# Side-chain replacements in a minibinder against a bacterial four-helix bundle protein

The site on this bacterial four-helix bundle protein poses a mixed chemical problem. Its largely helical surface intersperses aromatic and aliphatic side chains with serines and charged groups, many of them basic, so a binder must cover nonpolar patches while accommodating the polar groups beside them.

Target sequence: MVKQLLNYCSWRKDMFGFQKLEIYNLSKDIVKDNYRLIKKFPSEERFALVQQMSRAAVSIPSNIAEGTSRMSNKEKAHFINIAYGSLMELVCQMEISLEIGYIEQKEYDDFVKKSKNLAVKMSNFIRTIA

Starting binder, 82 residues: MSEEELLKKLKKALKKQYKDILKDLDKEERKDFKKVKKYLAKFTEDEDYFDDFLDALGSFRFDHPDAYQEVLDFVVAYLAVY

Folding the sequences together gives this model.
Amino acid sequence: MVKQLLNYCSWRKDMFGFQKLEIYNLSKDIVKDNYRLIKKFPSEERFALVQQMSRAAVSIPSNIAEGTSRMSNKEKAHFINIAYGSLMELVCQMEISLEIGYIEQKEYDDFVKKSKNLAVKMSNFIRTIA
Amino acid sequence: MSEEELLKKLKKALKKQYKDILKDLDKEERKDFKKVKKYLAKFTEDEDYFDDFLDALGSFRFDHPDAYQEVLDFVVAYLAVY
Repeated sequence: MVKQLLNYCSWRKDMFGFQKLEIYNLSKDIVKDNYRLIKKFPSEERFALVQQMSRAAVSIPSNIAEGTSRMSNKEKAHFINIAYGSLMELVCQMEISLEIGYIEQKEYDDFVKKSKNLAVKMSNFIRTIA
Repeated sequence: MSEEELLKKLKKALKKQYKDILKDLDKEERKDFKKVKKYLAKFTEDEDYFDDFLDALGSFRFDHPDAYQEVLDFVVAYLAVY
């Protein structure tokens, strides 16, 4: 109990600034949705699409995190733009997954809707700090 | 080879990869990578640990950008197997 209480207090007190960003939290939702979808992919994709999509997905929030560690807005924007590129790569891979038949149209539409929302907010974030 | 036998071999290879990365890392990087591995494993068993996992990975990249690529490779390989 005391150790768990100390962990909660420490976590809240030591919370990184990037963890409060809307674009970071939305990108985590994208990663979660990707993980749920790719688990249904056939085993022959394990080291092809599954691996590539996992890499693209987790790169989105992790590039946001690195960008916020930078002192200059130019560097921050650079890493957010890399995260934007990873999001676009993942959307492309989801479209391929739909065309091959690994996911259903509704699953694709739901994923793209969230991705478009995130893409707009990342673009607005970059404009705000540019 | 059966799917079960293949997965057993892949899990063994992941265990070796984890240990090899630990050897490449310094003391603070190892501490933080162990945290990433802990929540990665918990996340694949229970999605309630999802935020903990991604926060640990993001924090690792924030603090240790030069070591991040090896850790990312492990994370991606782990997610492909589990």

All structures and effects on binding described here come from computation rather than experiment. Each variant is made from, and compared with, the best design so far, called the reference. Target residues are always identified as such, and all others belong to the binder.

## F50I

In the F50I variant, the binder's predicted hold on the target is much weaker. Phe50, in helix 3, lies against target Lys28, Val31 and Lys32, whereas the isoleucine variant cannot be placed reliably on the target. A shorter, branched side chain probably fails to cover the valine and the lysine stems as the ring does.

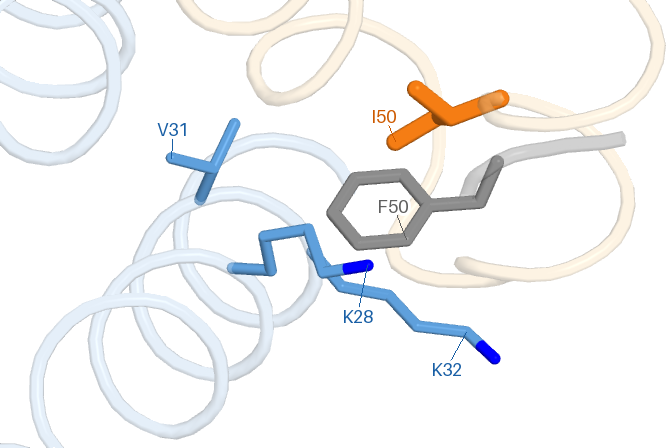
F50I laid onto the reference pose near target Lys28, Val31 and Lys32, with the old side chain gray, the new one orange and target residues blue. Only one of the repeated predictions is pictured each time, with dashes for its possible hydrogen bonds; the discussion ignores those that don't recur across predictions.

## V76F

V76F sharply reduces predicted binding. Val76, in helix 4, meets target Gln51, Ser54 and Arg55, and phenylalanine exchanges the first of these for target Val58. Leu10 gains a contact, but Leu54 and Asp55 lose some of theirs, suggesting that the bulky ring disturbs the seating of helix 3.

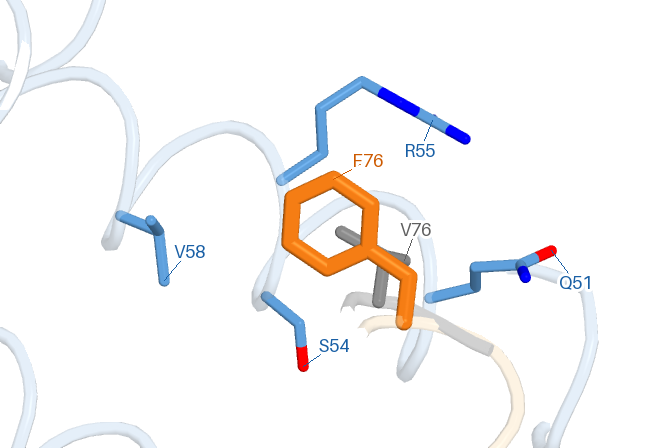
V76F beside target Gln51, Ser54, Arg55 and Val58.

## F43Q and A80Q

Together, F43Q and A80Q leave the modelled hold looser than that of the reference. Phe43, in helix 2, rests on target Tyr35, which glutamine only grazes. In helix 4, Gln80 keeps the backbone hydrogen bond to target Arg46 but shifts its packing from that residue to target Gln51. Both replacements make a nonpolar contact residue polar, and either could be responsible.

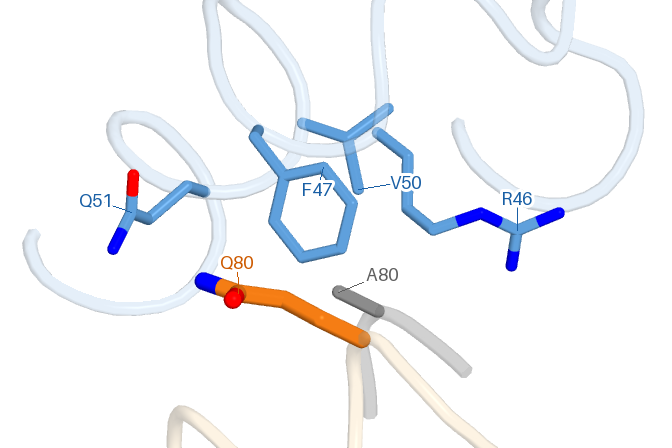
A80Q in the double variant, with target Arg46, Phe47, Val50 and Gln51.

## A80Q

On its own, A80Q renders the binder less adherent to the target in the prediction. Packing again moves from target Arg46 to target Gln51, and Tyr82 loses its backbone hydrogen bond to target Lys39. The position appears to suit compact alanine better than a long amide. This replacement suffices for a loss, although the effect of F43Q stays unresolved.

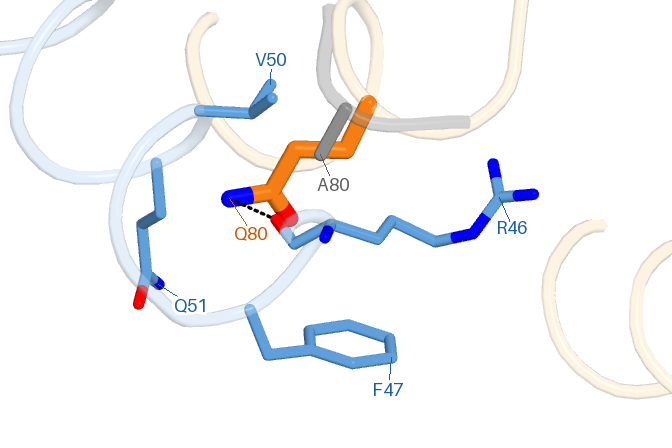
A80Q alone, with target Arg46, Phe47, Val50 and Gln51.

## D63L

In the D63L variant, the computed hold is essentially unchanged. Leucine, in helix 3, settles against target Phe16, which aspartate scarcely reaches. Other contacts appear, but some disappear, including a hydrogen bond from Arg61 to target Ser62, so gains and losses may cancel. The starting design remains the reference.

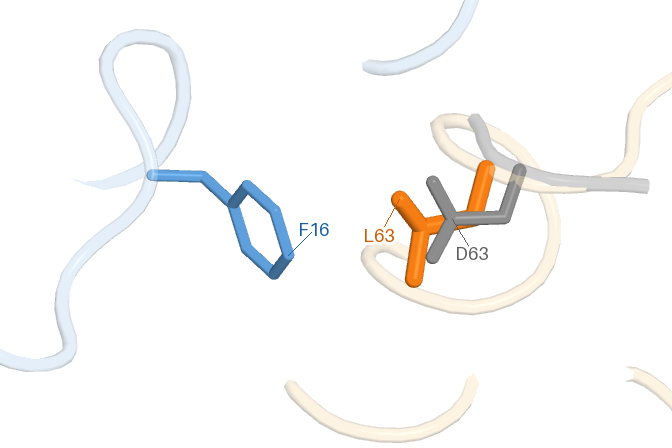
D63L next to target Phe16.

## L57F and S59D

The joint effect of L57F and S59D, both in helix 3, is a large boost in predicted binding. Leu57 hardly reaches target Val58, whereas phenylalanine lies against it. Ser59 contacts target Phe16, while aspartate only brushes target Lys13. Elsewhere, Thr44 gains target Tyr35 and Tyr82 loses a backbone hydrogen bond. Better nonpolar coverage by the ring is a plausible cause, but this comparison cannot separate the replacements. Both are carried forward.

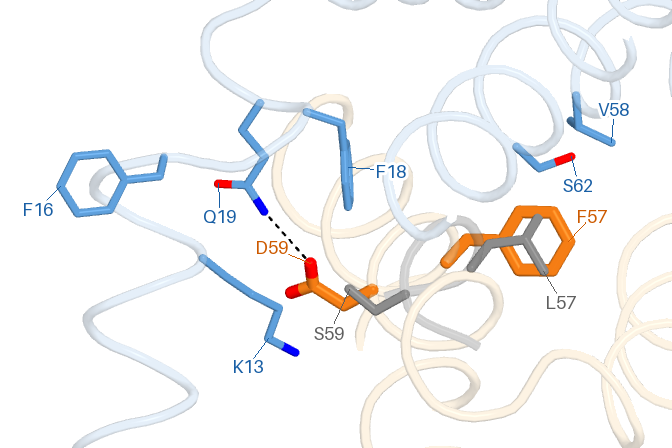
L57F and S59D among target Lys13, Phe16, Phe18 and Val58.

## F62L

F62L leaves the predicted hold far looser than that of the new reference. Phe62, in helix 3, touches target Ser69, and leucine keeps this contact while adding target Phe18. Neighboring Arg61 loses a hydrogen bond to target Ser62, which may contribute, but the contacts do not readily explain so large a decline.

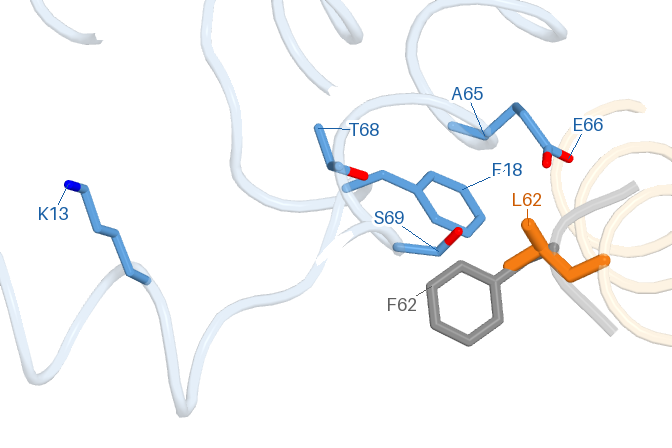
F62L with target Phe18, Ala65, Glu66 and Ser69.

## G58V

G58V makes the binder adhere more strongly in the model. Gly58, in helix 3, has no persistent target contact. Valine reaches target Phe18 and Ala65, and Leu54 gains packing against target Tyr24. The added side chain likely fills a vacant space over a nonpolar patch and shields it from water. This variant becomes the reference.

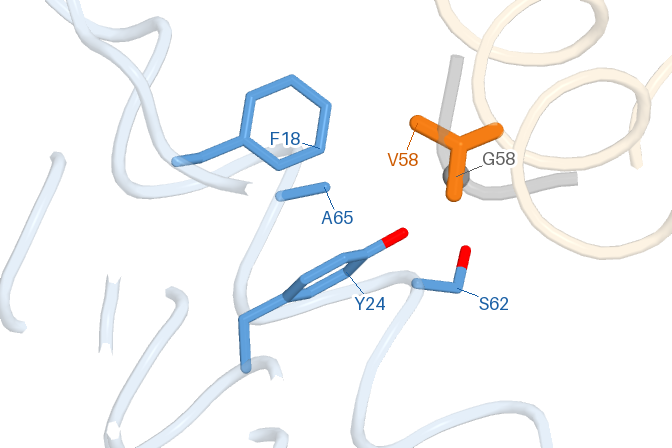
G58V with target Phe18, Tyr24, Ser62 and Ala65.

## E28D and R61N

With E28D and R61N, the binder's expected hold is much weaker. Position 28, in helix 2, makes no lasting target contact in either form. Arg61, in helix 3, hydrogen-bonds to target Ser62 and Asn63 and forms a salt bridge with target Glu66. The shorter, neutral asparagine retains only a bond to target Ser62. Loss of this network is the likelier cause, although neither replacement is tested alone.

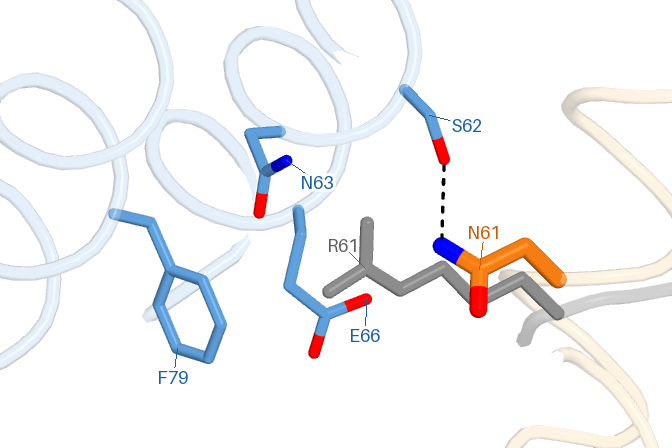
R61N facing target Ser62, Asn63, Glu66 and Phe79.

## F57V and A80L

Combining F57V with A80L greatly reduces predicted binding. In the reference, Phe57 covers target Val58, while Ala80 touches target Gln51 and bonds through its backbone to target Arg46. The variant yields no dependable bound arrangement. Lost reach at position 57 and crowding at position 80 are both possible, but cannot be distinguished.

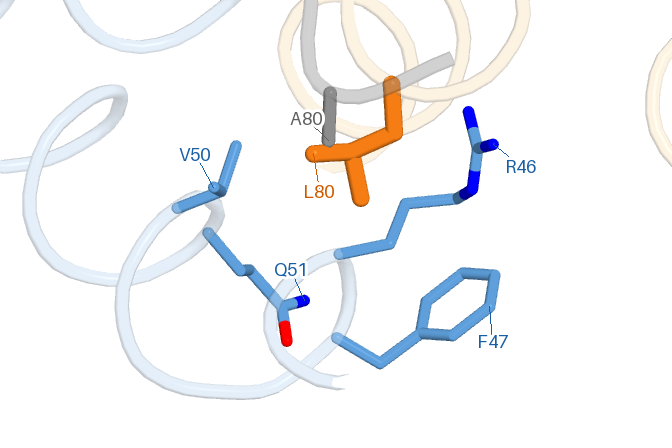
A80L with target Arg46, Phe47, Val50 and Gln51.

## L54F

L54F leaves the modelled hold about where it stands in the reference. Leu54, in helix 3, sits against target Tyr24, Lys28 and Pro61, and phenylalanine extends this set to target Val58 and Ser62. There seems to be room for a ring, but the wider contact brings no clear benefit, and leucine is retained.

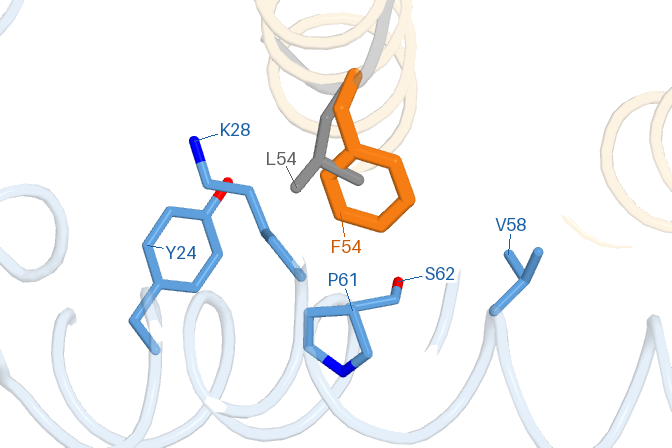
L54F among target Tyr24, Lys28, Val58, Pro61 and Ser62.

## F62Y

F62Y renders the binder neither appreciably more nor less adherent in the prediction. Phe62 now contacts target Phe18, Ala65 and Ser69, whereas tyrosine contacts target Arg12 and Ser69. The more polar ring may trade one set of partners for another of similar value. It is not carried forward.

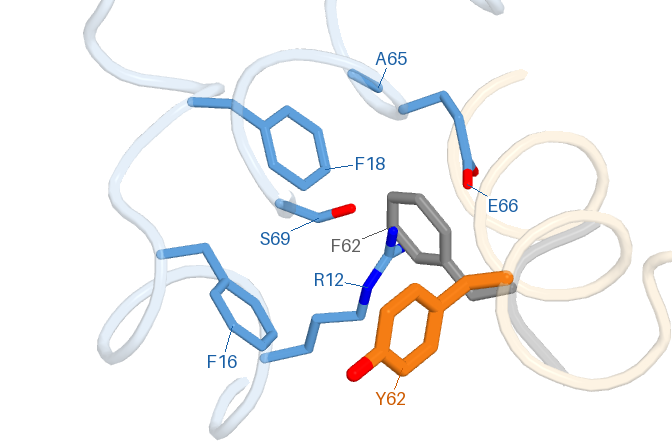
F62Y with target Arg12, Phe18, Ala65 and Ser69.

## Y68Q

In the Y68Q variant, the computed hold is weaker. Tyr68, in helix 4, hydrogen-bonds to target Ser62, while glutamine finds no regular partner. Arg61 also loses its bond to the backbone of that serine, though it gains packing there. Glutamine can form hydrogen bonds, but presumably lacks the reach and rigidity to place one here.

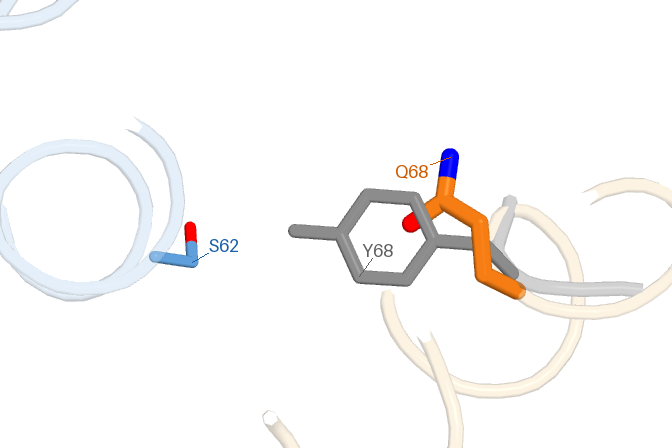
Y68Q near target Ser62.

## Y82F

Y82F essentially leaves predicted binding as it is. This terminal loop residue hydrogen-bonds to target Tyr35 through its backbone, and phenylalanine preserves that bond while adding another to target Lys39. Neither interaction uses the side-chain hydroxyl, which may explain the tolerance. The reference keeps tyrosine.

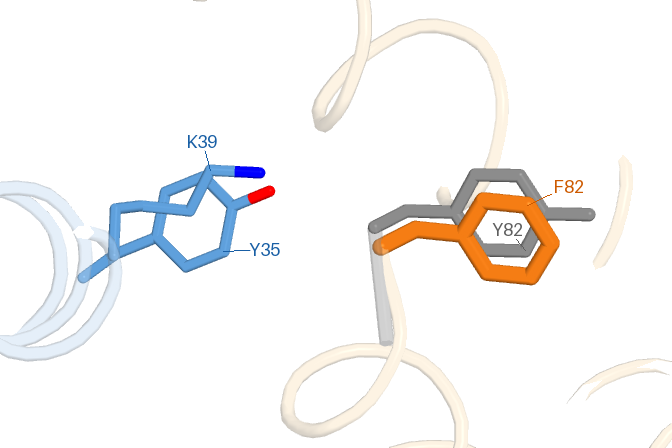
Y82F with target Tyr35 and Lys39.

## F62R

F62R leaves the expected hold comparable to that of the reference. Arginine gives up the ring's contacts with target Phe18, Ala65 and Ser69 and merely skims target Phe16, while Leu79 gains target Ser54. The contacts do not explain why arginine is tolerated when leucine is not, although the leucine variant lacks the binder's Val58. Phe62 is retained.

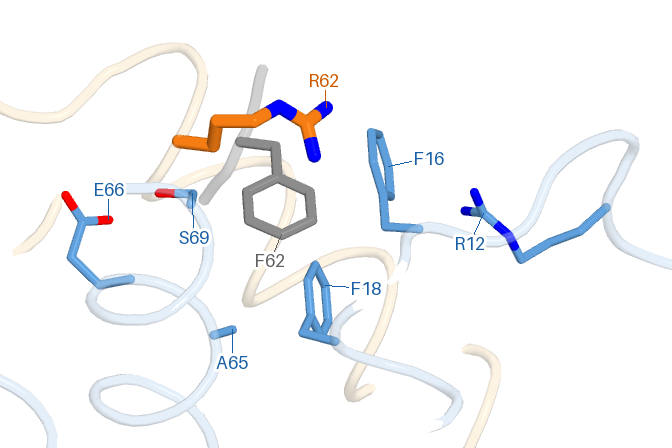
F62R with target Phe16, Phe18, Ala65 and Ser69.

## E47S and F57N

E47S and F57N together make the binder far less adherent in the model. In the reference, helix 3 presents Glu47 for a salt bridge with target Arg36 and Phe57 for packing against target Val58. No trustworthy complex emerges for the variant. It removes both a complementary charge and a nonpolar ring, and either loss could matter.

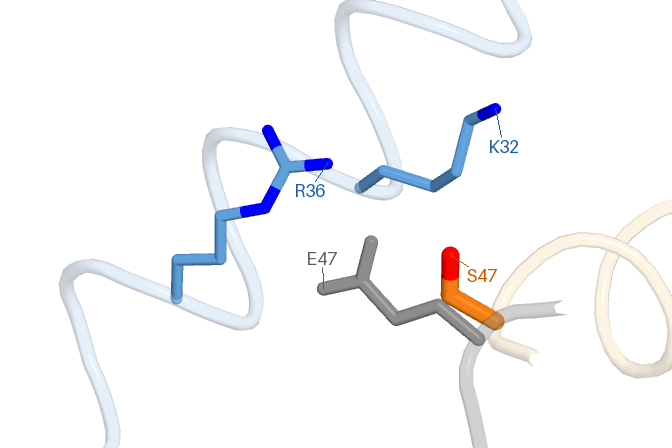
E47S laid onto the reference pose, beside target Lys32 and Arg36.

## V76A

In the V76A variant, the predicted hold is stronger. Alanine keeps target Ser54 and Arg55 as neighbors and relinquishes target Gln51. Gln69 now hydrogen-bonds to target Arg55, Leu72 leans on the same arginine, and Glu3 bonds to target Ser43. Given the loss with phenylalanine, the trend suggests that a small side chain lets helix 4 sit closer to the target. This variant becomes the reference.

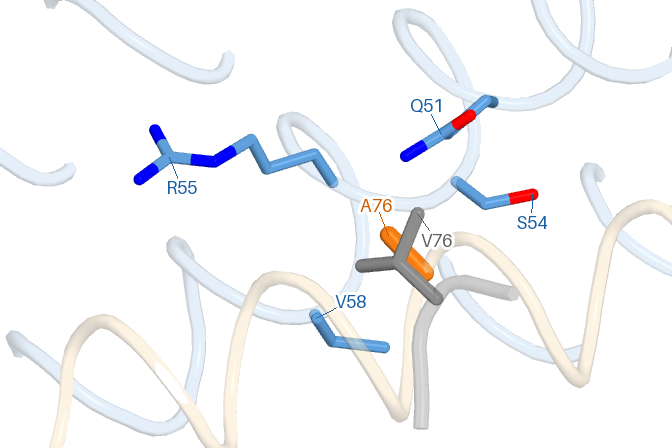
V76A beside target Gln51, Ser54, Arg55 and Val58.

## F62Y and A80L

F62Y with A80L markedly reduces computed binding. Tyrosine exchanges target Phe18, Ala65 and Glu66 for target Arg12 and Met15. Leu80 exchanges target Gln51 for target Phe47, which Ala77 ceases to touch, and the contacts of helix 1 rearrange. Because F62Y alone is neutral in an earlier reference, crowding by Leu80 is the more probable cause, though it is not isolated.

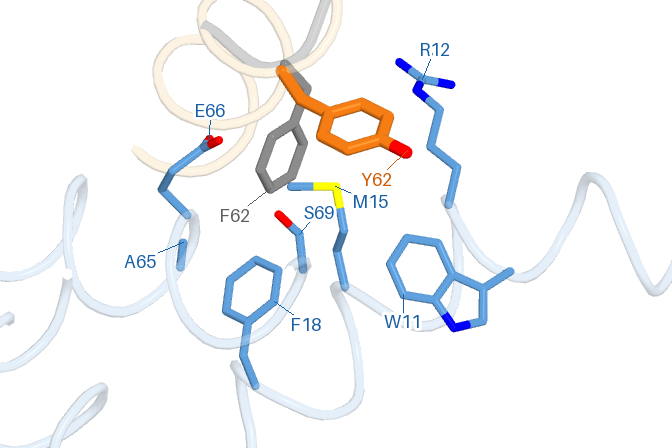
F62Y in the double variant, with target Arg12, Met15, Phe18 and Ser69.

## D59S

D59S leaves the predicted hold much as it is. Asp59 has no sustained target contact in this reference, and the restored serine only grazes target Phe16. This indifference suggests that L57F supplies most of the earlier joint gain, although the surrounding sequence now differs. Aspartate stays.

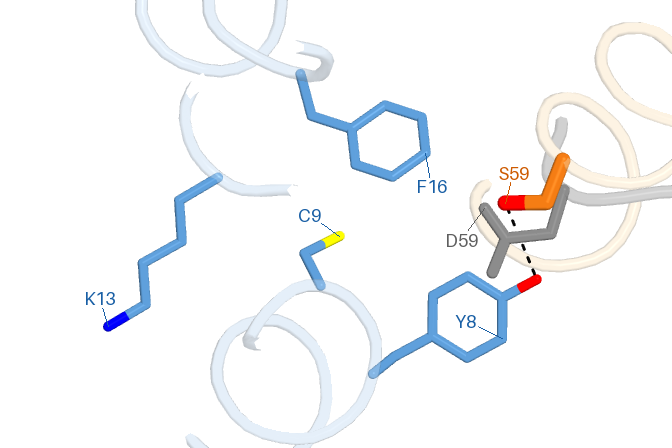
D59S with target Tyr8, Cys9, Lys13 and Phe16.

## The final design and what the predictions favor

The best design overall is the V76A variant, which also carries L57F, G58V and S59D. It is predicted to bind far better than the starting design, and its interface is modelled with confidence.

Final sequence: MSEEELLKKLKKALKKQYKDILKDLDKEERKDFKKVKKYLAKFTEDEDYFDDFLDAFVDFRFDHPDAYQEVLDFVAAYLAVY

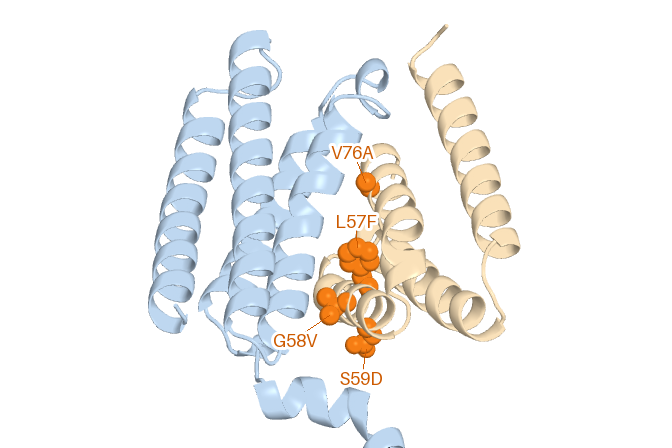
The final complex, with the target pale blue, the binder pale orange and the side chains that differ from the start as orange spheres.

The predictions favor an interface carried mainly by helices 3 and 4, with side-chain size matched to the local space. On helix 3, they favor an aromatic ring at position 50 over target Lys28, Val31 and Lys32, probably another at position 57 over target Val58, and a compact nonpolar residue at position 58 against target Phe18 and Ala65. On helix 4, they favor alanine at positions 76 and 80, where the binder appears to approach the target closely.

The favored polar groups have long reach. Tyr68 bonds to target Ser62, and Arg61 links target Ser62, Asn63 and Glu66, although the evidence for arginine comes from a double replacement. Glu47, Asp51 and Asp73 pair with target Arg36, Lys28 and Arg55, respectively, but their individual contributions are untested.

The predictions disfavor added bulk at positions 76 and 80, isoleucine at 50, glutamine at 68 and, on the evidence of paired replacements, smaller side chains at 57 and 61. Position 62 accepts tyrosine or arginine, yet fares poorly with leucine in an earlier reference. Positions 54, 59, 63 and 82 tolerate the replacements tried, and additional contacts there do not by themselves improve predicted binding.